Mutating a nanobody against a VapC family toxin

The starting design is a 123-residue nanobody whose three binding loops, CDR1, CDR2 and CDR3, sit on a mostly helical face of its target, a type II toxin-antitoxin system VapC family toxin from an unclassified Okeania. Nothing here comes from measurement; every structure and every effect on binding is predicted.

Target sequence: MSKFVVDANVAIKWVIPEIQTELVLSLLNNQDNLLLVPDFFFPEIGNILWKRVRRGEMNITQAQLSLDTLKSVDIKVFPSEPLIKSALDIAYRINQAVYDCVYLSLAINHQCLMVKSIQN

Starting nanobody: QVQLQESGGGLVQAGGSLRLSCAASGQTSSINIMGWFRQAPGKEREFVALIWKRNGGTYYADSVQGRFTISRDNAETTVYLQMNSLKPEDTAVYYCAAILGLNVLEIEAWDYWGQGTQVTVSS

In silico complex, binder last:
Amino acid sequence: MSKFVVDANVAIKWVIPEIQTELVLSLLNNQDNLLLVPDFFFPEIGNILWKRVRRGEMNITQAQLSLDTLKSVDIKVFPSEPLIKSALDIAYRINQAVYDCVYLSLAINHQCLMVKSIQN
Amino acid sequence: QVQLQESGGGLVQAGGSLRLSCAASGQTSSINIMGWFRQAPGKEREFVALIWKRNGGTYYADSVQGRFTISRDNAETTVYLQMNSLKPEDTAVYYCAAILGLNVLEIEAWDYWGQGTQVTVSS
């Protein structure tokens, strides 16, 4: 069973198709994959959906359905609090936001890869 | 490849009940969501209900909420639509559909479709 930490920008592509949707769907469709996220992952998804609603790209009913659909995925959610000291240390060492380093800390703790969307 | 076969359509009086079945065959392990759509004469195909295969959660169109129930068998290869308190406006061809991804909002994203089964509700 392969483990992957998945960030919200990757997972959102499962419910709202964008560039690279086919690649990220392979993570979902491989039944051997265990998908791991920190507990603030769903608030991040909620904010991404809210921004689309605010821009008129979807209505609230569609956003709620997308959220419920994403919640149907077998994703293991982990508390972020136990990871915060390690994440702060990583953030100091690589000069990155603590929120991103919580994802990295989770991946290190479970000895697995992190899947991150390619931007720019 | 996935094949979907509907059954259980027919003629029923208003207020009556009918149960539709959709059997999935082929490479069904990749299916994340199965659902039902319907198309009345002269109208566009519309969403009715869906079920998430992994957790069994369900979602319904407002027009059928409380009257229709989508469910699945233990093997998760057959999906049912129990239709109660039927009204003449429920008359339509009912289609079973399946999607490999999670983009349920776009009808064109649904990957597999059955041939449809006629439901006619007489007054």
């Amino acid at each position: 069973m392969s483990k992957f930490v998945v960030d919200a920008n990757v997972a959102i592509k499962w419910v709202i198709p964008e560039i690279q949707t086919e690649l990220v769907l392979s993570l979902l469709n491989n039944q051997d994959n265990l998908l791991l996220v920190p507990d603030f992952f769903f608030p991040e998804i909620g904010n991404i959906l809210w921004k689309r609603v605010r821009r008129g790209e979807m209505n609230i009913t569609q956003a709620q359905l997308s959220l419920d659909t994403l919640k149907s995925v077998d994703i293991k959610v982990f508390p972020s609090e136990p990871l915060i000291k390690s994440a702060l240390d990583i953030a100091y060492r690589i000069n990155q936001a603590v929120y991103d380093c919580v994802y990295l800390s989770l991946a290190i703790n479970h000895q697995c890869l992190m899947v991150k969307s390619i931007q720019n | 490849q996935v094949q979907l076969q509907e059954s259980g359509g027919g003629l029923v009086q208003a207020g009556g009940s009918l149960r539709l079945s959709c059997a999935a065959s082929g490479q069904t392990s990749s299916i994340n969501i199965m659902g039902w759509f319907r198309q009345a004469p002269g109208k566009e195909r519309e969403f009715v209900a869906l079920i998430w295969k992994r957790n069994g959660g369900t979602y319904y169109a407002d027009s059928v909420q409380g009257r229709f129930t989508i469910s699945r068998d233990n093997a998760e290869t057959t999906v049912y639509l129990q239709m109660n308190s039927l009204k003449p406006e429920d008359t339509a061809v009912y289609y079973c559909a399946a999607i490999l991804g999670l983009n349920v909002l776009e009808i064109e994203a649904w990957d597999y479709w059955g041939q449809g089964t006629q439901v006619t509700v007489s007054s």

Residues are numbered sequentially along each chain, not by an antibody scheme. Target residues are always marked as such, and all others belong to the nanobody.

In CDR1, S29 and N32 hydrogen-bond to target Q31 and N29, respectively. In CDR2, W52, N55 and Y59 lie along the target helix bearing L65 to S72, and R54 pairs with target D74. In CDR3, L102 nestles among target W14, V15, L28 and T69, N103 meets target P17, and V104 and L105 lean on target L65. This design is the first running best.

Round 1 changes S29, with its backbone hydrogen bond to target Q31, and N55 and Y59, which touch target S72 and L65. What do S29T, N55L and Y59L do to binding? They are predicted to weaken it greatly and are dropped. The variant cannot be placed reliably on the target, and no one mutation can be blamed.

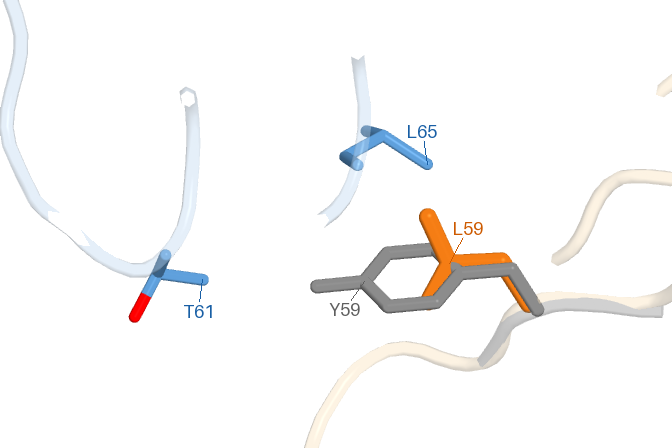
Y59L near target T61 and L65, laid onto the earlier design's pose, with the old side chain gray, the new one orange and target residues blue. Each close-up shows one of several predicted models, with close polar atoms joined by dashes; a bond that most other predictions lack is treated as absent in the text.

Round 2 alters R54, which forms a salt bridge with target D74, along with N55 and Y59 again. Would the R54H, N55Q, Y59L variant hurt the nanobody's grip? Yes, predicted binding is much weaker, with no dependable pose, and the running best stays. Histidine is shorter than arginine and mostly uncharged, so a lost salt bridge may contribute.

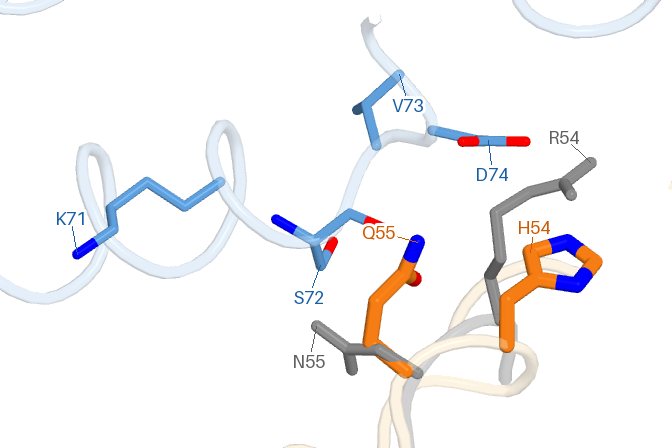
R54H and N55Q, laid onto the earlier design's pose, near target S72, V73 and D74.

Round 3 puts serine in place of V104, which rests on target L65. Is V104S harmful or helpful to the complex? Very harmful, by prediction, and it is discarded. No clear binding arrangement emerges, which suggests that the target leucine needs a nonpolar partner here and that a small hydroxyl side chain cannot serve.

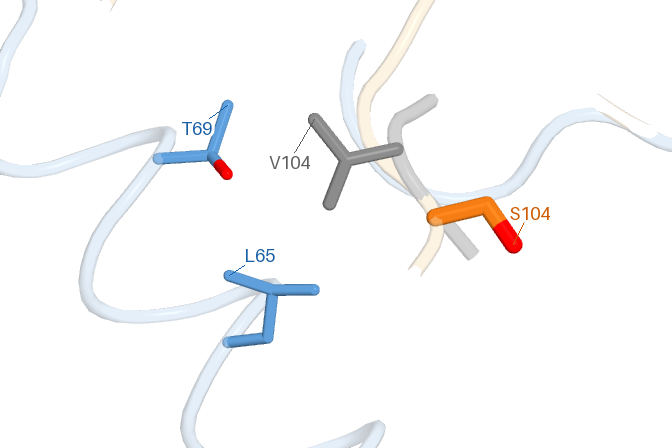
V104S with target L65 and T69.

In round 4, I33 grazes target T69, Y59 touches target L65, and L105 lies against target Q62 and L65. What is the net effect of I33H, Y59L and L105Q? A predicted loss in binding, so none is kept. The pose is uncertain. Making two nonpolar side chains polar may be costly, but that cannot be separated from losing the tyrosine ring.

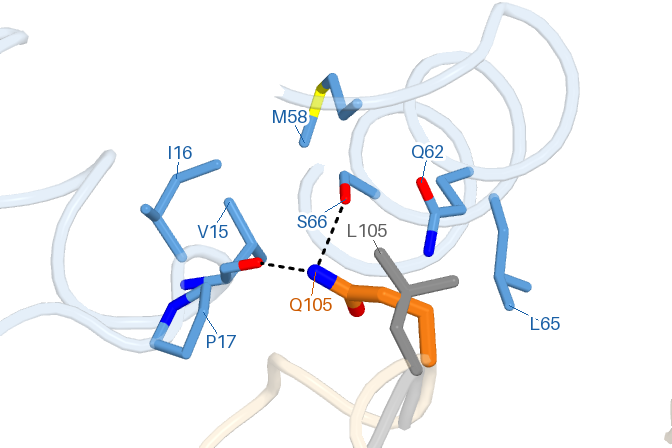
L105Q among target residues including M58, Q62, L65 and S66.

Round 5 enlarges L100, which only brushes target N29. Does L100F sort as a stronger binder, a weaker binder or no change? No real change is predicted, and leucine stays. The ring settles against target N29 and L102 reaches target V73, but N32 loses its hydrogen bond to target N29. These shifts may cancel.

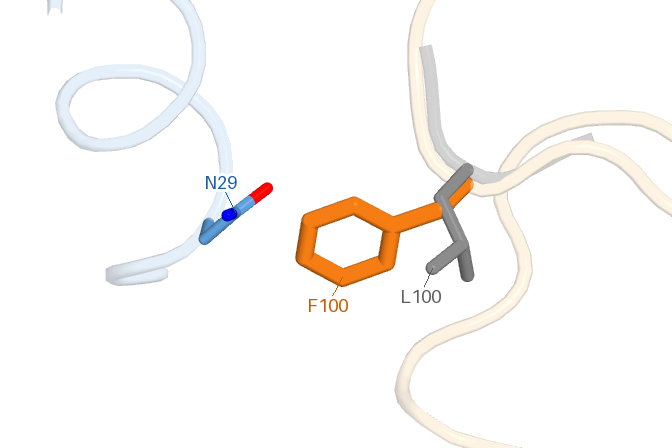
L100F beside target N29.

Round 6 removes the side chain of S29, the partner of target Q31. What does S29G do to binding? Nothing notable; predicted binding holds steady, and serine is retained. Glycine makes the same backbone hydrogen bond, so the serine side chain probably adds little.

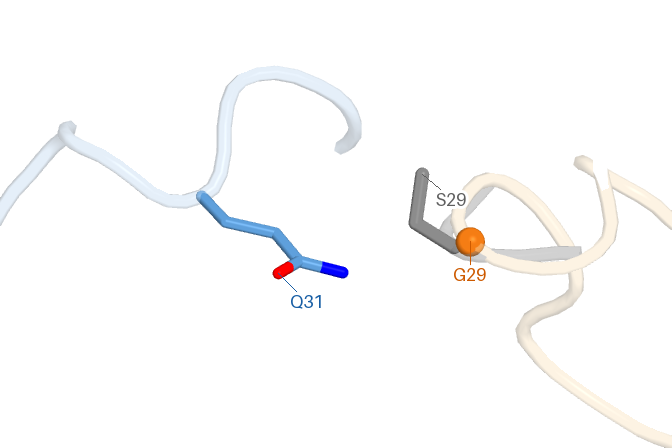
S29G beside target Q31.

Round 7 surrounds target N29, which hydrogen-bonds to N32 and is lightly touched by S30 and L100. Would the S30G, N32Q, L100A variant hurt the grip? Yes, it is expected to weaken binding and is set aside. With no reliable pose, contacts cannot explain the loss.

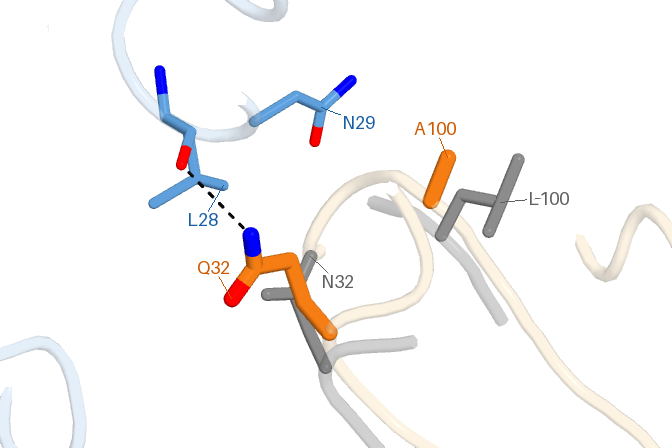
N32Q and L100A near target L28 and N29.

Round 8 involves W52, which spreads over target L65, D68, T69 and S72, plus N55 on target S72 and L100 near target N29. Are W52A, N55G and L100I together harmful or helpful? Harmful in the prediction, and they are not kept. The new contacts are unclear. Removing the broad tryptophan ring is a plausible cause, though it is not isolated here.

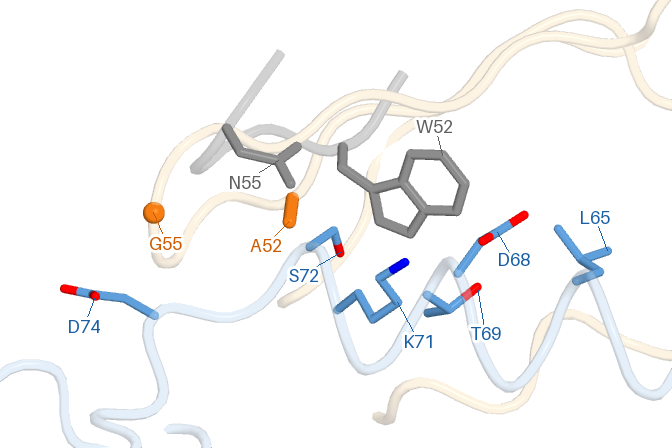
W52A and N55G with target L65, D68, T69 and S72.

Round 9 changes only that helix-covering tryptophan. What is the net effect of altering the running best to give W52Q? A net loss in predicted binding, so W52 remains. The variant finds no convincing pose. Glutamine can hydrogen-bond, but it probably lacks the flat, rigid surface that suits this stretch of helix.

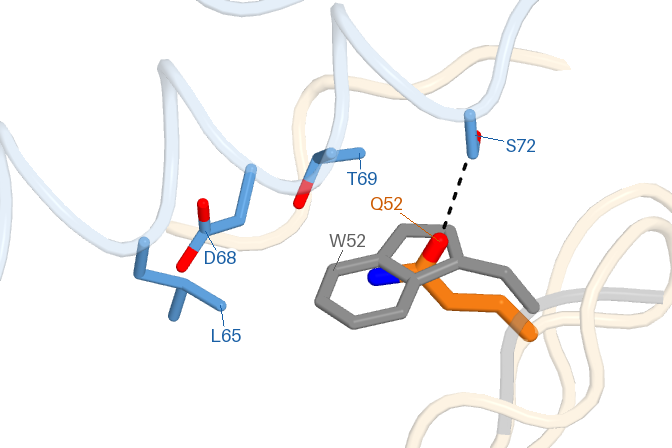
W52Q with target L65, D68, T69 and S72.

Round 10 places a charge at I33, which scarcely reaches target T69. Which bin takes I33E: stronger, weaker or unchanged? It is predicted to be a much weaker binder, without a settled pose, and is rejected. So faint a contact hardly explains this. Glutamate may be poorly hydrated here, or may disturb the loop.

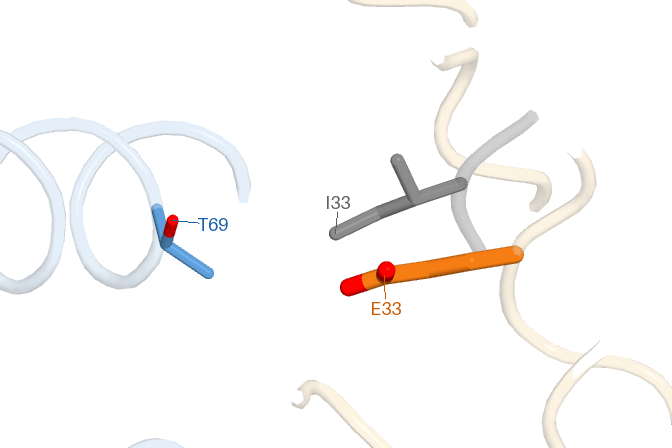
I33E near target T69.

Round 11 replaces N32, W52 and R54, which engage target N29, the helix around target T69, and target D74. What do N32H, W52H and R54H do to binding? They weaken it, as computed, and the running best stands. The placement is uncertain, and any of the three altered contacts could be responsible.

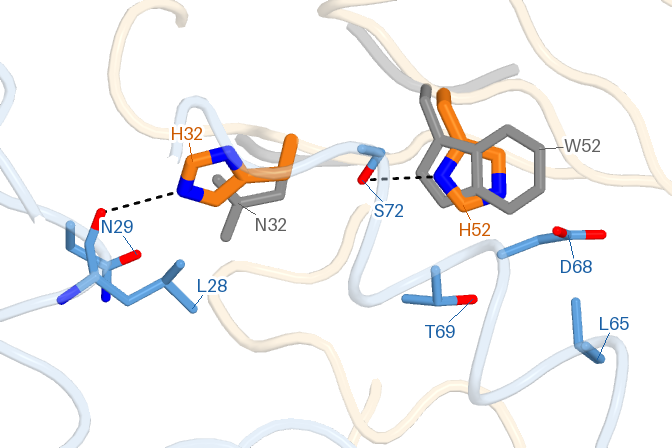
W52H and N32H with target residues including N29, L65, T69 and S72.

Round 12 returns to L100 and its glancing contact with target N29. Would L100E hurt the grip? No, binding should hold about steady by prediction, though the mutation is not adopted. Glutamate also just skims target N29, while N32 loses its hydrogen bond there. Since both a ring and a charge are tolerated, position 100 probably lies at the exposed rim.

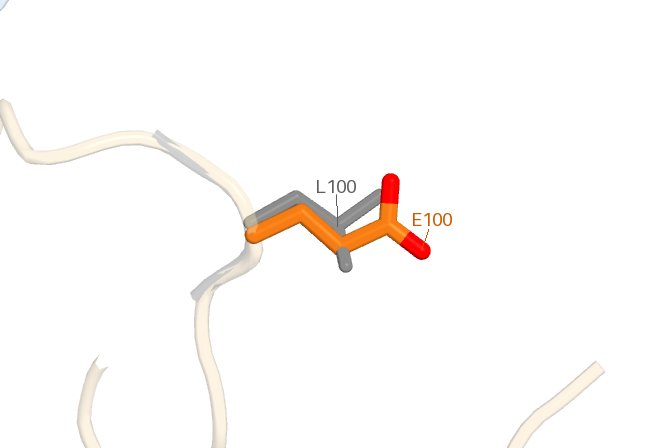
L100E, with no target residue close enough to be drawn.

Round 13 lengthens N32, which hydrogen-bonds to target N29. Is N32R harmful or helpful to the complex? It is predicted to be helpful, and the variant becomes the running best. Arginine lies against target L28 and hydrogen-bonds to its backbone. R54 and L102 both gain contact with target V73, while N55 leaves target S72. Arginine's reach likely lets it combine packing with hydrogen bonding in a way that asparagine cannot.

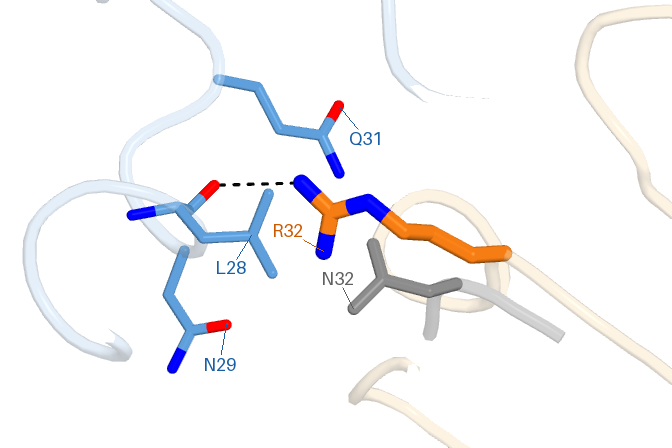
N32R with target L28, N29 and Q31.

Round 14 swaps the ring of Y59, which now rests on target T61 and L65. What is the net effect of Y59W? A net gain in predicted binding, and it joins N32R in the running best. Tryptophan covers target Q64 and L65, and N55 regains target S72. The larger ring probably fits the helix surface more fully.

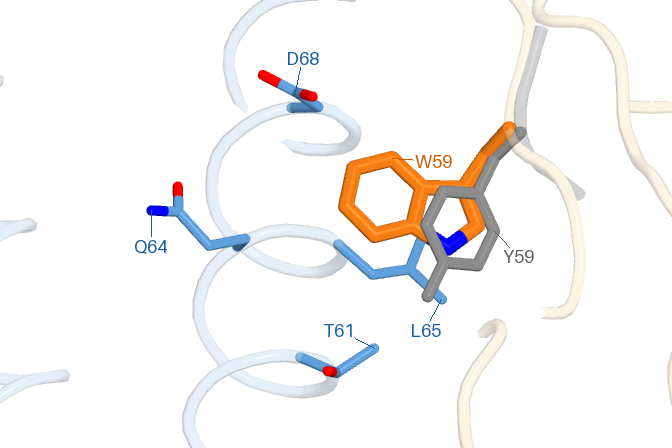
Y59W with target T61, Q64, L65 and D68.

In round 15, W52 covers target L65, D68, T69 and S72 and hydrogen-bonds to target T69, I99 has no lasting target contact, and N103 touches target P17. Do W52Y, I99N and N103Y make a stronger binder, a weaker binder or no change? A stronger binder is predicted, and all three are carried forward.

Y52 gives up target L65 but keeps the other contacts and adds a hydrogen bond to the backbone of target T69. Y103 sits on target P17, and N99 still has no steady partner. R32 gains a hydrogen bond to target N29 and W59 reaches target D68, while R32 and L102 stop packing against target L28 and L102 leaves target V73. An aromatic ring bearing a hydroxyl may suit position 52, and such rings often pair well with proline, but credit cannot go to any one mutation.

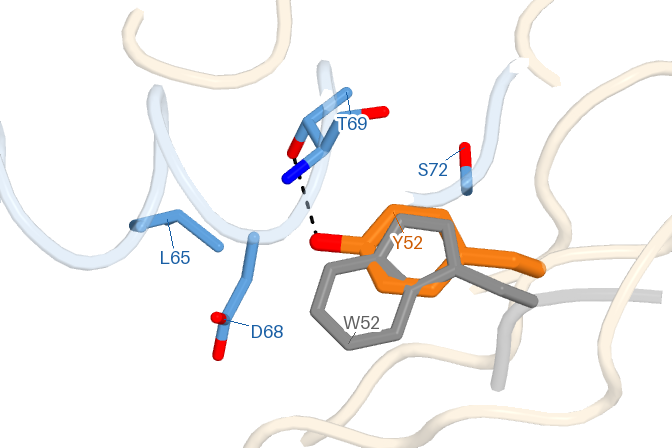
W52Y with target L65, D68, T69 and S72.

Round 16 shortens L105, which presses on target Q62 and L65. What does L105A do to binding? It sharply weakens predicted binding, so leucine stays. Alanine keeps no stable contact with the target, probably because a methyl group is too short to cover this nonpolar patch.

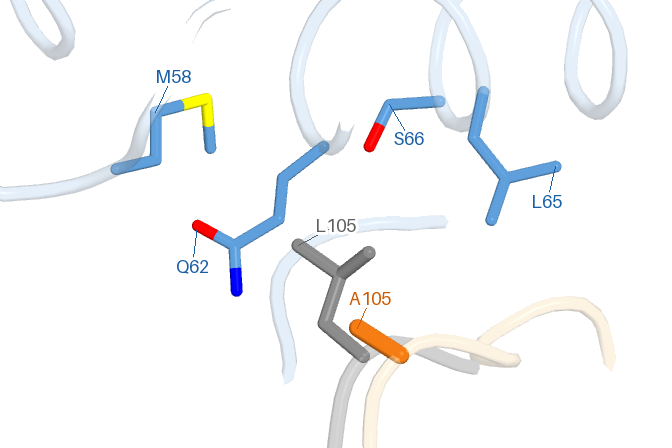
L105A with target M58, Q62, L65 and S66.

Round 17 changes R32, hydrogen-bonded to target N29, L50, at the fringe of target L65, and Y103, on target P17. Would the R32E, L50Y, Y103H variant hurt the grip? Yes, modelled binding falls steeply, no trustworthy pose remains, and the set is dropped. Charge reversal at 32, crowding at 50 or the smaller ring at 103 could each play a part.

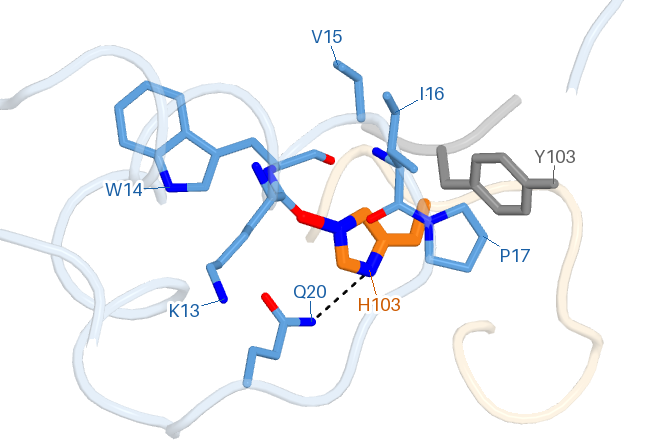
Y103H near target residues including W14, I16, P17 and Q20.

Round 18 substitutes W59, which spans target Q64, L65 and D68. Is W59Q harmful or helpful? It is predicted to be very harmful, and tryptophan is retained. Glutamine still touches target L65 and D68, even hydrogen-bonding to the latter, but loses target Q64. An added polar bond apparently cannot repay the loss of a broad ring.

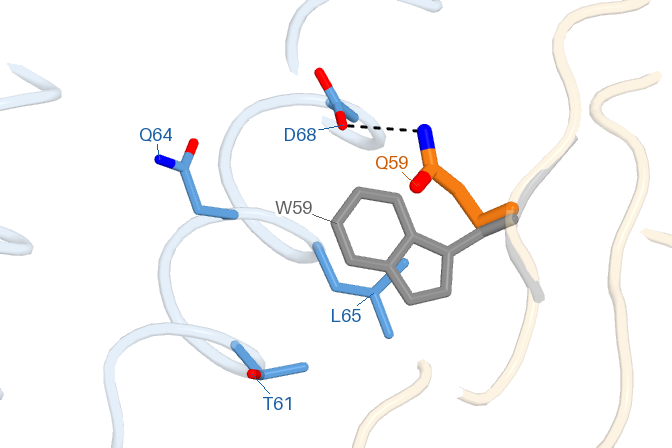
W59Q with target T61, Q64, L65 and D68.

The best design overall comes from round 15 and carries N32R, W52Y, Y59W, I99N and N103Y. It is predicted to bind far better than the start, with moderate confidence in the modelled interface.

Final nanobody: QVQLQESGGGLVQAGGSLRLSCAASGQTSSIRIMGWFRQAPGKEREFVALIYKRNGGTWYADSVQGRFTISRDNAETTVYLQMNSLKPEDTAVYYCAANLGLYVLEIEAWDYWGQGTQVTVSS

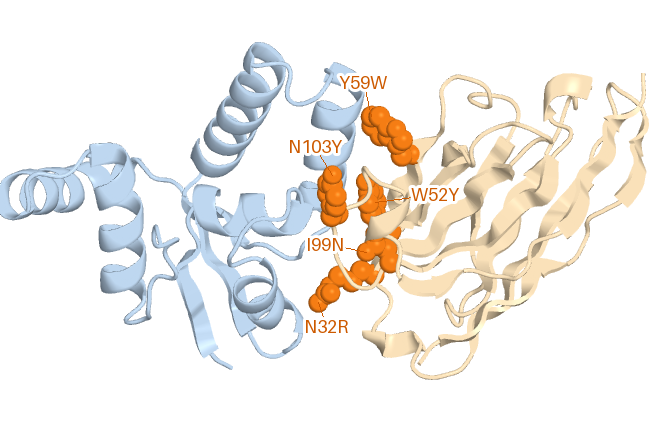
The whole final complex, with the target pale blue, the nanobody pale orange and side chains that differ from the start as orange spheres.

Against this target, the predictions favor generous nonpolar cover around target L65, supplied by tryptophan at 59, valine at 104 and leucine at 105. They favor an aromatic ring able to hydrogen-bond at 52, over target T69, and arginine at 32, reaching toward target L28 and N29. The best design also has R54 paired with target D74, N55 on target S72, L102 on target W14 and T69, and Y103 on target P17, though none of these is tested alone.

The predictions disfavor glutamine in place of the rings at 52 and 59, small side chains at 104 and 105, and glutamate at 33. Positions 29 and 100 tolerate the single mutations tried, but show no predicted gain from them.